# Side-chain replacements in a minibinder against a grass oxidoreductase

The target is an NADP-dependent oxidoreductase domain-containing protein from Poaceae.

Target sequence: MELRTLGGTGLRVSPVGFGASPLGNVFGDVPRDVARATVRRALDLGINFFDTSPYYGGTVSESVLGDCLRFAGVPRDSFVVATKCGRYKEGFDFSAARVTRSIDESLARLGLDYVDILHCHDIEFTNLDQIVNETIPALQKIKESGKARFIGITGLPLSIFTYVLDRVPPGSVDLVLSYCHYGINDTALVDLLPYLKSKGVGVISASPLAMGLLTDNGPPEWHPAPEELKDRGRSL

Starting minibinder: HYRVQLMVWFDDARGVLSSLPAFFNVGQLADVLEIVREYDRDLRRARRRDPDIDDDEFDRLLERLMRKLLRVLRRS

Co-folded model of the target and the binder:
């Protein structure tokens, strides 16, 4: 399977990545042997990118994914794991102390010594000055420790990225994960690319498949900006 | 039936890696991968004809990828 380079990180990823949020919902409904078979099937088909978060299933997604990857018995350097911090079942907490504890907890649940990517999850839901002055410095220490190879920030409004990146030294953030707005945001993200490049930031764009076709007479349930579609898009 | 969230990566014309996340049944993994391989073949074929593929032809190829993925999703 032909691999893709993920942003500016140099990470080589399969053309299809695996989102582990359903493993957190399936844990109570589907036996563990089915979850293990599903991850094994993905690996056998050549999928090497796995995305999770402590938010997904209230930490269950990370624990189940970790079990499934261990059960598959593949070399650690044969797959790429992304997880997140700052958003939890009990609410948001982007403090340095919490995100520093968060990665240790995630590594324990996953059964890994490091993750390839650690994202600060949905930063629009806090004071962005905390992200700038407290959270990003803590993420840099996590990166320097080797617990995460690359760090990123995620969110839906493009302005949260410019606010943060204007206020931190270049190189403080490796990646942006941008959620598209109902299929019309591709142009806005494209206009932002020279700016992001000037800050040394790699770009991942995520546009939920149904939202990406909203302008092409999508399915009958298609609507401008329903909250359910926004929430499903953010589960990345 | 167990669902998976798939992120289908594709090259855009500007060197950004973009994704189309959606929820599929696990039995659809091979179908999704074949659709992506077909897109890759079509894109390579188009670039052999014209190495400077214009935005309109790229958009048509991307729309075809998205519609095929949506058809698989709607069957789930």
């Amino acid at each position: 399977m032909e691999l893709r380079t993920l942003g500016g990180t140099g990470l080589r990823v399969s053309p299809v990545g695996f989102g582990a949020s359903p493993l957190g919902n399936v844990f109570g409904d589907v036996p563990r042997d089915v979850a293990r078979a599903t991850v094994r099937r993905a690996l056998d088909l050549g999928i090497n990118f796995f995305d999770t978060s402590p938010y997904y299933g209230g930490t269950v997604s990370e624990s189940v994914l970790g079990d499934c990857l261990r059960f598959a018995g593949v070399p650690r350097d044969s797959f790429v794991v992304a997880t997140k911090c700052g958003r939890y079942k009990e609410g948001f907490d982007f403090s340095a102390a919490r995100v520093t504890r968060s990665i240790d907890e995630s590594l324990a649940r996953l059964g890994l010594d490091y993750v390839d990517i650690l994202h600060c999850h949905d930063i629009e839901f806090t004071n962005l000055d905390q992200i700038v002055n407290e959270t990003i410095p803590a993420l840099q220490k996590i990166k320097e420790s080797g617990k995460a190879r690359f760090i990123g920030i995620t969110g839906l409004p493009l302005s949260i990225f410019t606010y943060v990146l204007d206020r931190v030294p270049p190189g403080s953030v490796d990646l942006v994960l941008s959620y598209c707005h109902y299929g019309i945001n591709d142009t806005a993200l494209v206009d932002l690319l020279p700016y992001l490049k000037s800050k040394g930031v790699g770009v991942i764009s995520a546009s939920p498949l149904a939202m990406g076709l909203l302008t092409d007479n999508g399915p009958p349930e298609w609507h401008p900006a329903p909250e359910e579609l926004k929430d499903r898009g953010r589960s990345l | 039936h167990y669902r998976v969230q798939l992120m289908v990566w594709f090259d855009d014309a500007r060197g950004v890696l973009s994704s189309l996340p959606a929820f599929f049944n696990v039995g659809q993994l091979a179908d999704v991968l074949e659709i992506v391989r077909e897109y890759d073949r079509d894109l390579r074929r188009a670039r052999r004809r014209d190495p400077d593929i214009d935005d309109d032809e790229f958009d048509r190829l991307l729309e075809r990828l998205m519609r095929k993925l949506l058809r698989v999703l709607r069957r789930s």

All structures and binding effects described here come from computational prediction, and none has been measured.

## Round 1: L33V and M66E

Together, L33V and M66E are predicted to improve binding, and this design becomes the template, the running best on which further replacements are made. In the binder's first helix, V33 keeps target M1 and L45 but no longer reaches target V16. In the second, M66 lay against target L209 and L213, whereas glutamate only grazes L209. Binder A30 gains target L45, but the contacts do not readily explain the improvement.

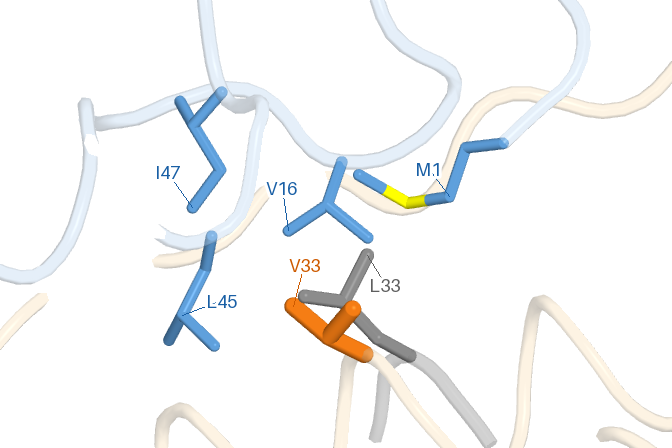
L33V beside target M1, V16, L45 and I47, with the old side chain gray, the new one orange and target residues blue. In every panel, a dashed line is a polar contact in that particular model; the text goes by what most predictions agree on, which may be fewer bonds.

## Round 2: R14L and L17F

With R14L and L17F, the design is predicted to bind worse, so the template stays. Binder loop residue 14 leaves target Y182 and V190 for L193. On the binder's second strand, F17 keeps its backbone hydrogen bond to target S205 but trades target R4 and L6 for V13 and F49. The pose shifts, perhaps to accommodate the ring, and binder M7 loses target F18.

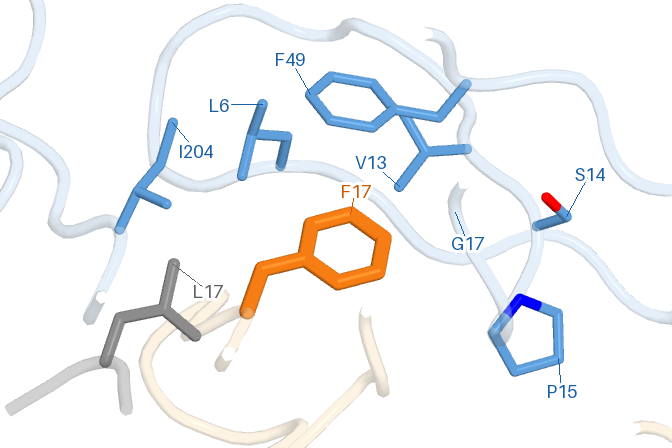
L17F near target L6, V13 and F49, with the old binder overlaid on the new pose.

## Round 3: L6I, F10W and A22K

L6I, F10W and A22K are predicted to impair binding and are dropped. On the binder's first strand, I6 sits more loosely against target V16, and W10 hardly engages. On the second, K22 gives up alanine's contact with target L209, as do binder L20 and L69. Loosening this hydrophobic cluster is a plausible cost.

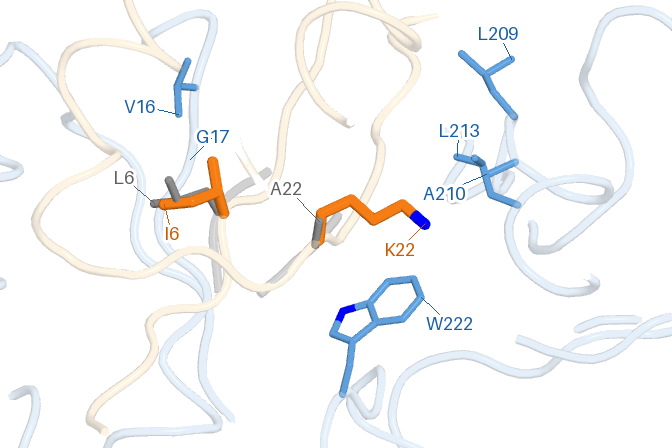
A22K and L6I with target V16, G17, L209, A210 and L213.

## Round 4: R3L, S18N and L29I

The design carrying R3L, S18N and L29I is predicted to bind far better and becomes the template. All three binder positions were marginal contacts. Now L3, on the first strand, rests against target F27, and I29, in the first helix, against target L45, while N18 stays peripheral. Binder V4 also picks up target T38. Added hydrophobic packing probably contributes, though no replacement is tested alone.

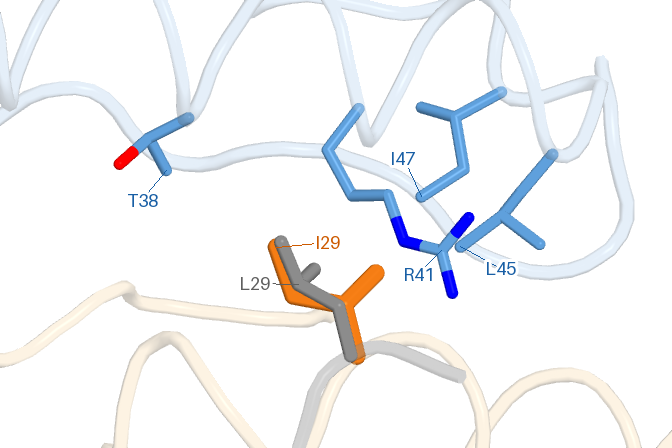
L29I among target T38, R41, L45 and I47.

## Round 5: Y2H, Q5E and L17M

Y2H, Q5E and L17M leave predicted binding about the same and are not adopted. Near the binder's N-terminus, H2 keeps target V34 but loses V30 and P31. E5 preserves the backbone bond to target G19, and flexible M17 covers target R4 and L6 much as leucine does. The strand pairing survives, which may explain the tolerance.

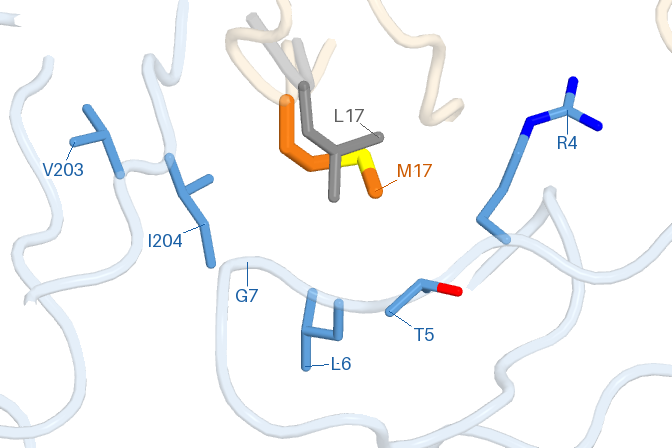
L17M beside target R4, L6 and I204.

## Round 6: E66D and L70I

Little change in binding is predicted for E66D and L70I, so the template stands. In the binder's second helix, D66 settles against target G212 and L213 and hydrogen-bonds to the L213 backbone, where glutamate made only glancing contact. I70 keeps target L209 but releases L213. Gain and loss may cancel.

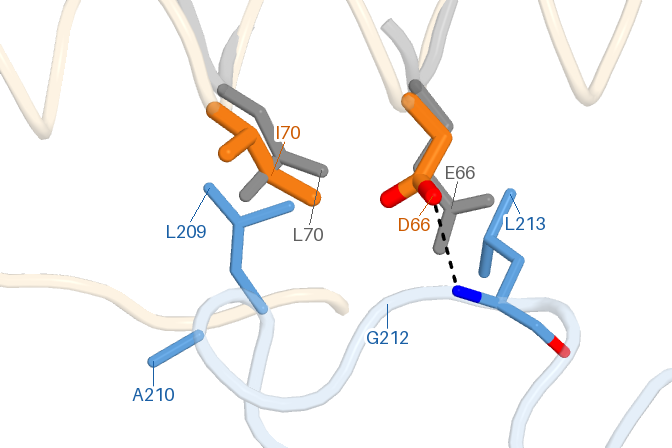
E66D and L70I with target L209, G212 and L213.

## Round 7: R14V and R37M

R14V and R37M are predicted to impair binding severely, and both are discarded. As in round 2, an aliphatic residue at binder position 14 moves from target V190 to L193, the pose shifts, and binder M7 loses target F18. In the first helix, M37 touches target M1 and P15 but cannot supply arginine's hydrogen bond to the target L45 backbone. Either replacement could be responsible.

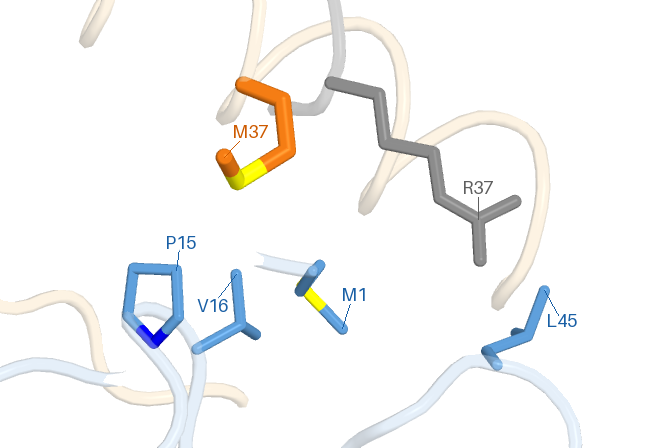
R37M near target M1, P15 and L45.

## Round 8: A22I, F23Q and D40N

With A22I, F23Q and D40N, the design is predicted to bind far worse and is set aside. On the binder's second strand, I22 loses target L209, and polar Q23 only brushes target P22, where phenylalanine covered both P22 and F27. In the first helix, neutral N40 removes a likely repulsion from target E2, but also the salt bridge to target R4. These losses may add up.

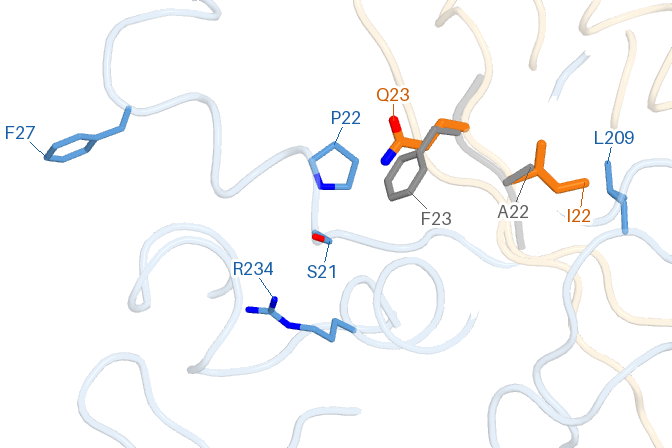
F23Q and A22I with target P22, F27 and L209.

## Round 9: Q5T, M7V and V32Y

Q5T, M7V and V32Y are predicted to impair binding greatly, leaving the template unchanged. Binder T5 and V7 retain their backbone bonds to target G19 and G17, but valine lacks methionine's reach to target F18 and F49. In the first helix, Y32 loses valine's contact with target V16. Lost side-chain packing seems a likelier cause than disrupted strand pairing.

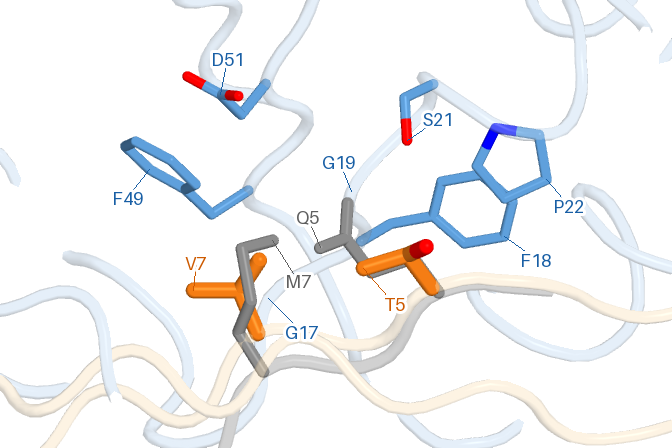
M7V and Q5T along target G17, F18, G19, P22 and F49.

## Round 10: W9L, L17M and F23M

A design with W9L, L17M and F23M is predicted to bind about as well as the template, which is retained. On the binder's first strand, L9 keeps the backbone bonds to target R4 and P15 and still meets P15 and F49, while giving up target L6, V16 and I204. Binder M17 exchanges target R4 for I204, and M23 keeps target P22 but not F27. Smaller hydrophobic residues appear adequate in this combination.

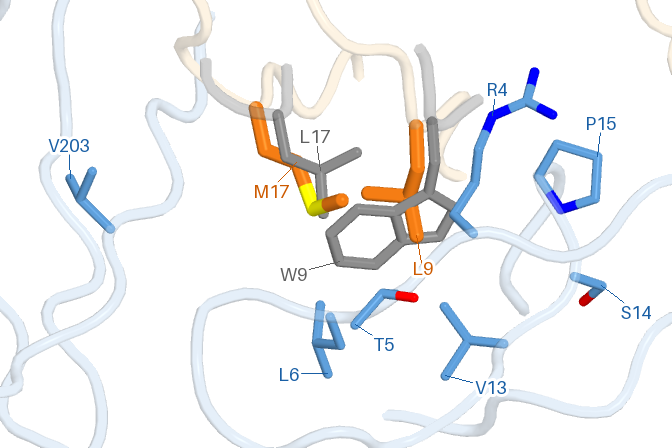
W9L and L17M near target R4, L6 and P15.

## Round 11: A30L and D40S

The pair A30L and D40S is predicted to impair binding and is not kept. Both lie in the binder's first helix, where L30 meets target L45 just as alanine does. S40 reduces the salt bridge with target R4 to a hydrogen bond, and binder W9 loses its backbone bond to that arginine. Alongside round 8, this suggests that the charge matters.

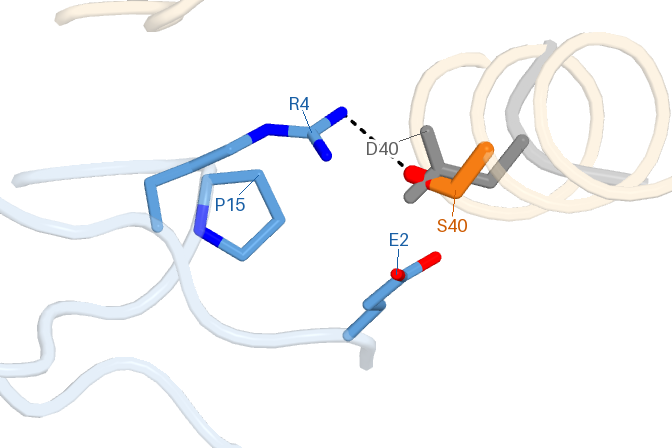
D40S beside target E2, R4 and P15.

## Round 12: W9L, R14H, P21S and E63R

Combining W9L, R14H, P21S and E63R is predicted to improve binding, and all four enter the template. Binder L9 again holds target P15 and F49, H14 preserves the contact with target V190, and position 63 stays off the interface. On the second strand, S21 gives up proline's packing against target S207 and P208 but adds a backbone bond to S207 beside the one to L209. Serine has the amide hydrogen that proline lacks, so better strand pairing is an attractive, though unisolated, explanation.

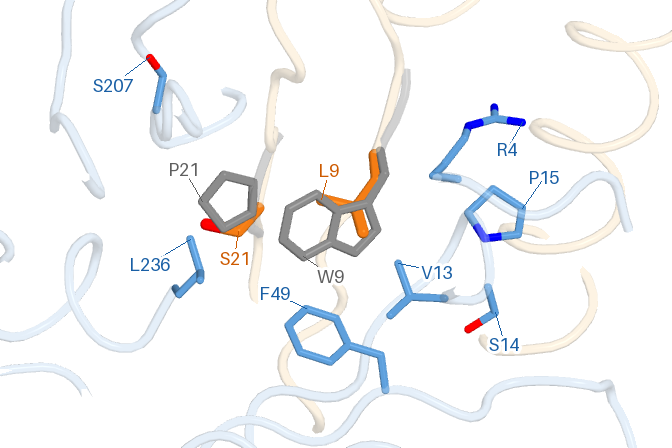
W9L and P21S with target R4, P15, F49 and S207.

## Round 13: Y2L, L3I, L9Q and D40E

Y2L, L3I, L9Q and D40E yield a design predicted to bind worse, so none is carried forward. Binder L2 loses target V30 and P31, while I3 keeps target F27 and adds P22. Polar Q9 loses target F49 and the backbone bond to target R4. E40 remains near the like-charged target E2 but no longer forms the R4 salt bridge, suggesting that length matters here as well as charge.

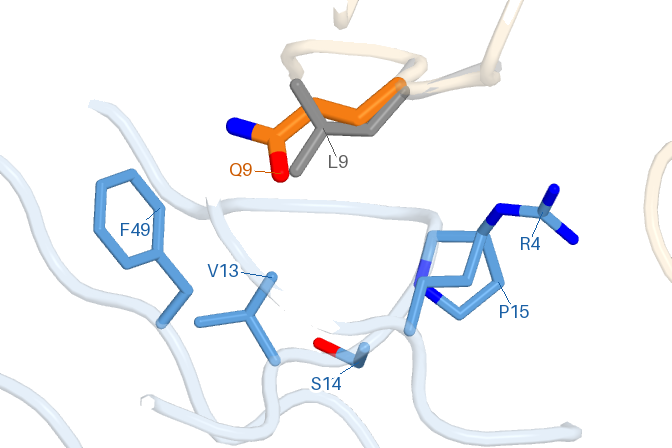
L9Q near target R4, P15 and F49.

## Round 14: F23L, Y39L and E66L

F23L, Y39L and E66L are predicted to impair binding, and the template holds. Binder L23 retains target F27 but loses P22 and R232, while position 39 had little contact to lose. L66 exchanges a hydrogen bond to the target L213 backbone for contact with L209. With round 1, this hints that an acidic residue suits position 66 better than a hydrophobic one.

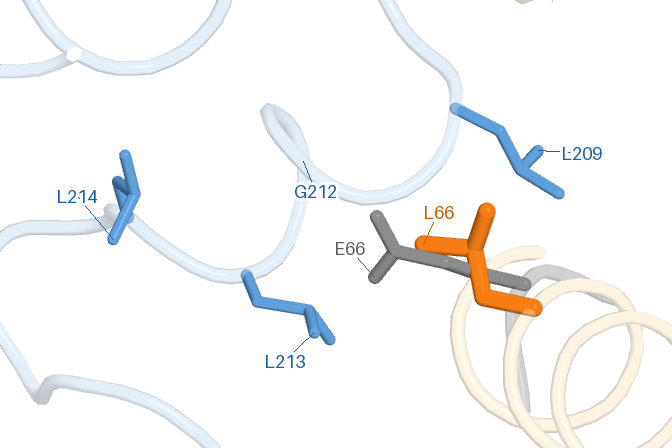
E66L beside target L209, G212 and L213.

## Round 15: V16M, L17Y, I29M and V33L

With V16M, L17Y, I29M and V33L, the binder is predicted to bind worse, and the set is dropped. Each larger side chain finds new target partners: M16 adds L189, V203 and S205, Y17 adds I204, M29 trades L45 for T38, R41 and A42, and L33 adds L45. Elsewhere, binder V4, Q5 and R37 lose target T38, P22 and M1, respectively. The extra bulk may disturb the overall fit.

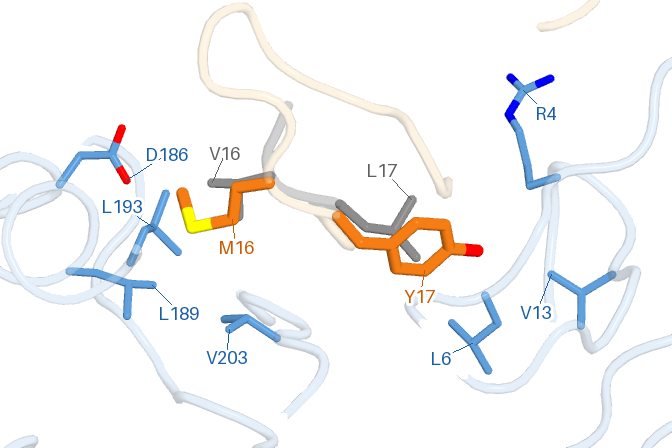
L17Y and V16M among target R4, L6, L189, L193 and V203.

## Round 16: L3M, V8M, F23L and V36W

The replacements L3M, V8M, F23L and V36W are predicted to impair binding and are not retained. Binder M3 loses target F27, and L23 again loses target P22 and R232. M8 remains marginal, and W36 reaches only the same target P15 and V16 as valine. Thinner coverage around target P22 and F27 may contribute.

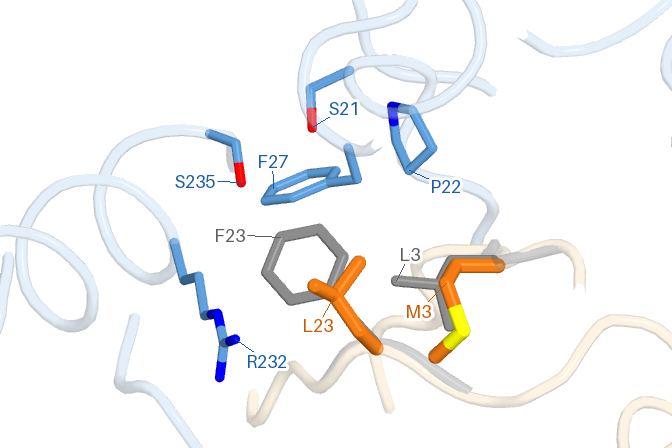
F23L and L3M with target P22, F27 and R232.

## Round 17: V4I and V32L

V4I and V32L give a design predicted to bind far worse, so both valines stay. Each adds just one methylene, yet I4 on the binder's first strand loses target T38 while keeping F18, and L32 in the first helix disengages from target V16, as does binder V33. Tyrosine at 32 lost that contact too, suggesting a tight size limit, although neither replacement there is tested alone.

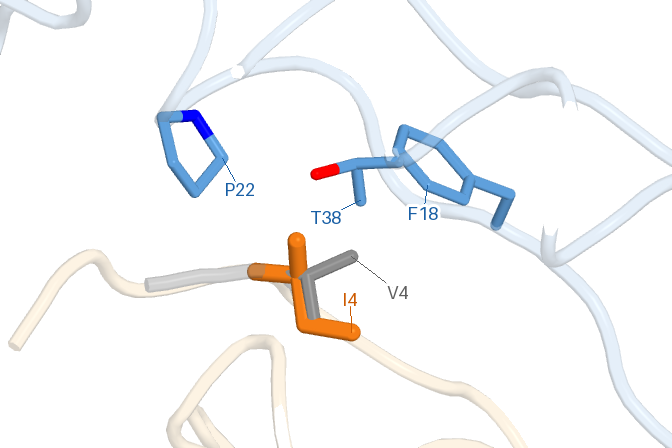
V4I near target F18, P22 and T38.

## Round 18: M7R and L9D

M7R and L9D are predicted to impair binding and are rejected. Binder R7 forms a salt bridge with target D51 but abandons target F18, F49 and L236. D9 keeps only its backbone bond to target P15. The new ion pair apparently cannot repay the cost of putting charges against a largely hydrophobic surface.

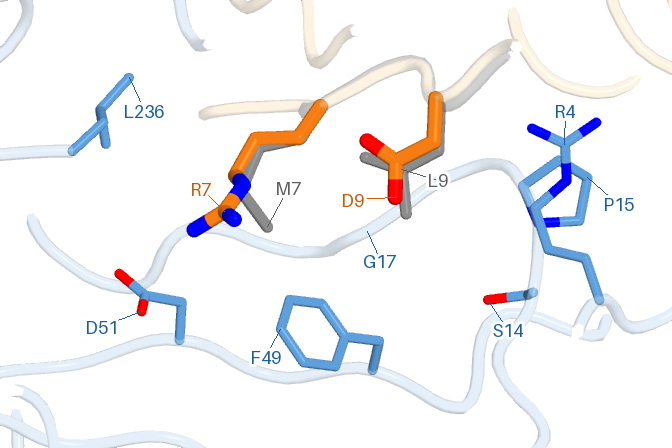
M7R and L9D with target P15, G17, F49, D51 and L236.

## The resulting design

The best design is the template from round 12, which is predicted to bind far better than the start, with a confidently modelled interface. It carries R3L, W9L, R14H, S18N, P21S, L29I, L33V, E63R and M66E.

Final sequence: HYLVQLMVLFDDAHGVLNSLSAFFNVGQIADVVEIVREYDRDLRRARRRDPDIDDDEFDRLLRRLERKLLRVLRRS

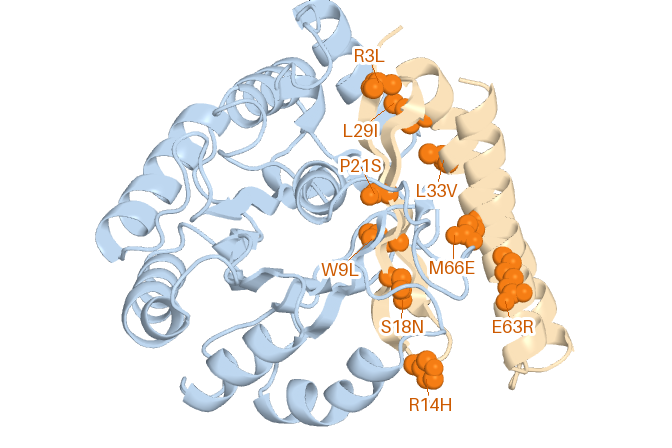
The whole final complex, with the target pale blue, the binder pale orange and side chains that differ from the start as orange spheres.

## What this target wants from a binder

The predictions favor two binder strands hydrogen-bonded to the target backbone, one along P15, G17 and G19, the other along S205, S207 and L209. Because replacements always come in groups, the preferences at single positions are inferences.

On the first strand, they favor hydrophobic side chains: leucine at 3 for target F27, valine at 4 for F18 and T38, methionine at 7 for F18 and F49, and leucine or tryptophan at 9 for P15 and F49. Loop position 14 suits histidine or arginine against target V190. The second strand does best with leucine or methionine at 17, a free backbone amide at 21, alanine at 22 and phenylalanine at 23, where methionine seems tolerable.

In the binder's helices, the favored residues are isoleucine at 29, compact valines at 32 and 33, arginine at 37, aspartate at 40 to pair with target R4, and an acidic side chain at 66 near the target L213 backbone.

The predictions argue against shortening or charging binder residue 7, polar residues at 9, aliphatic ones at 14, aromatic rings at 17, extra bulk at 22 or 32, and losing the salt bridge at 40. A larger side chain that touches more of the target does not necessarily improve predicted binding.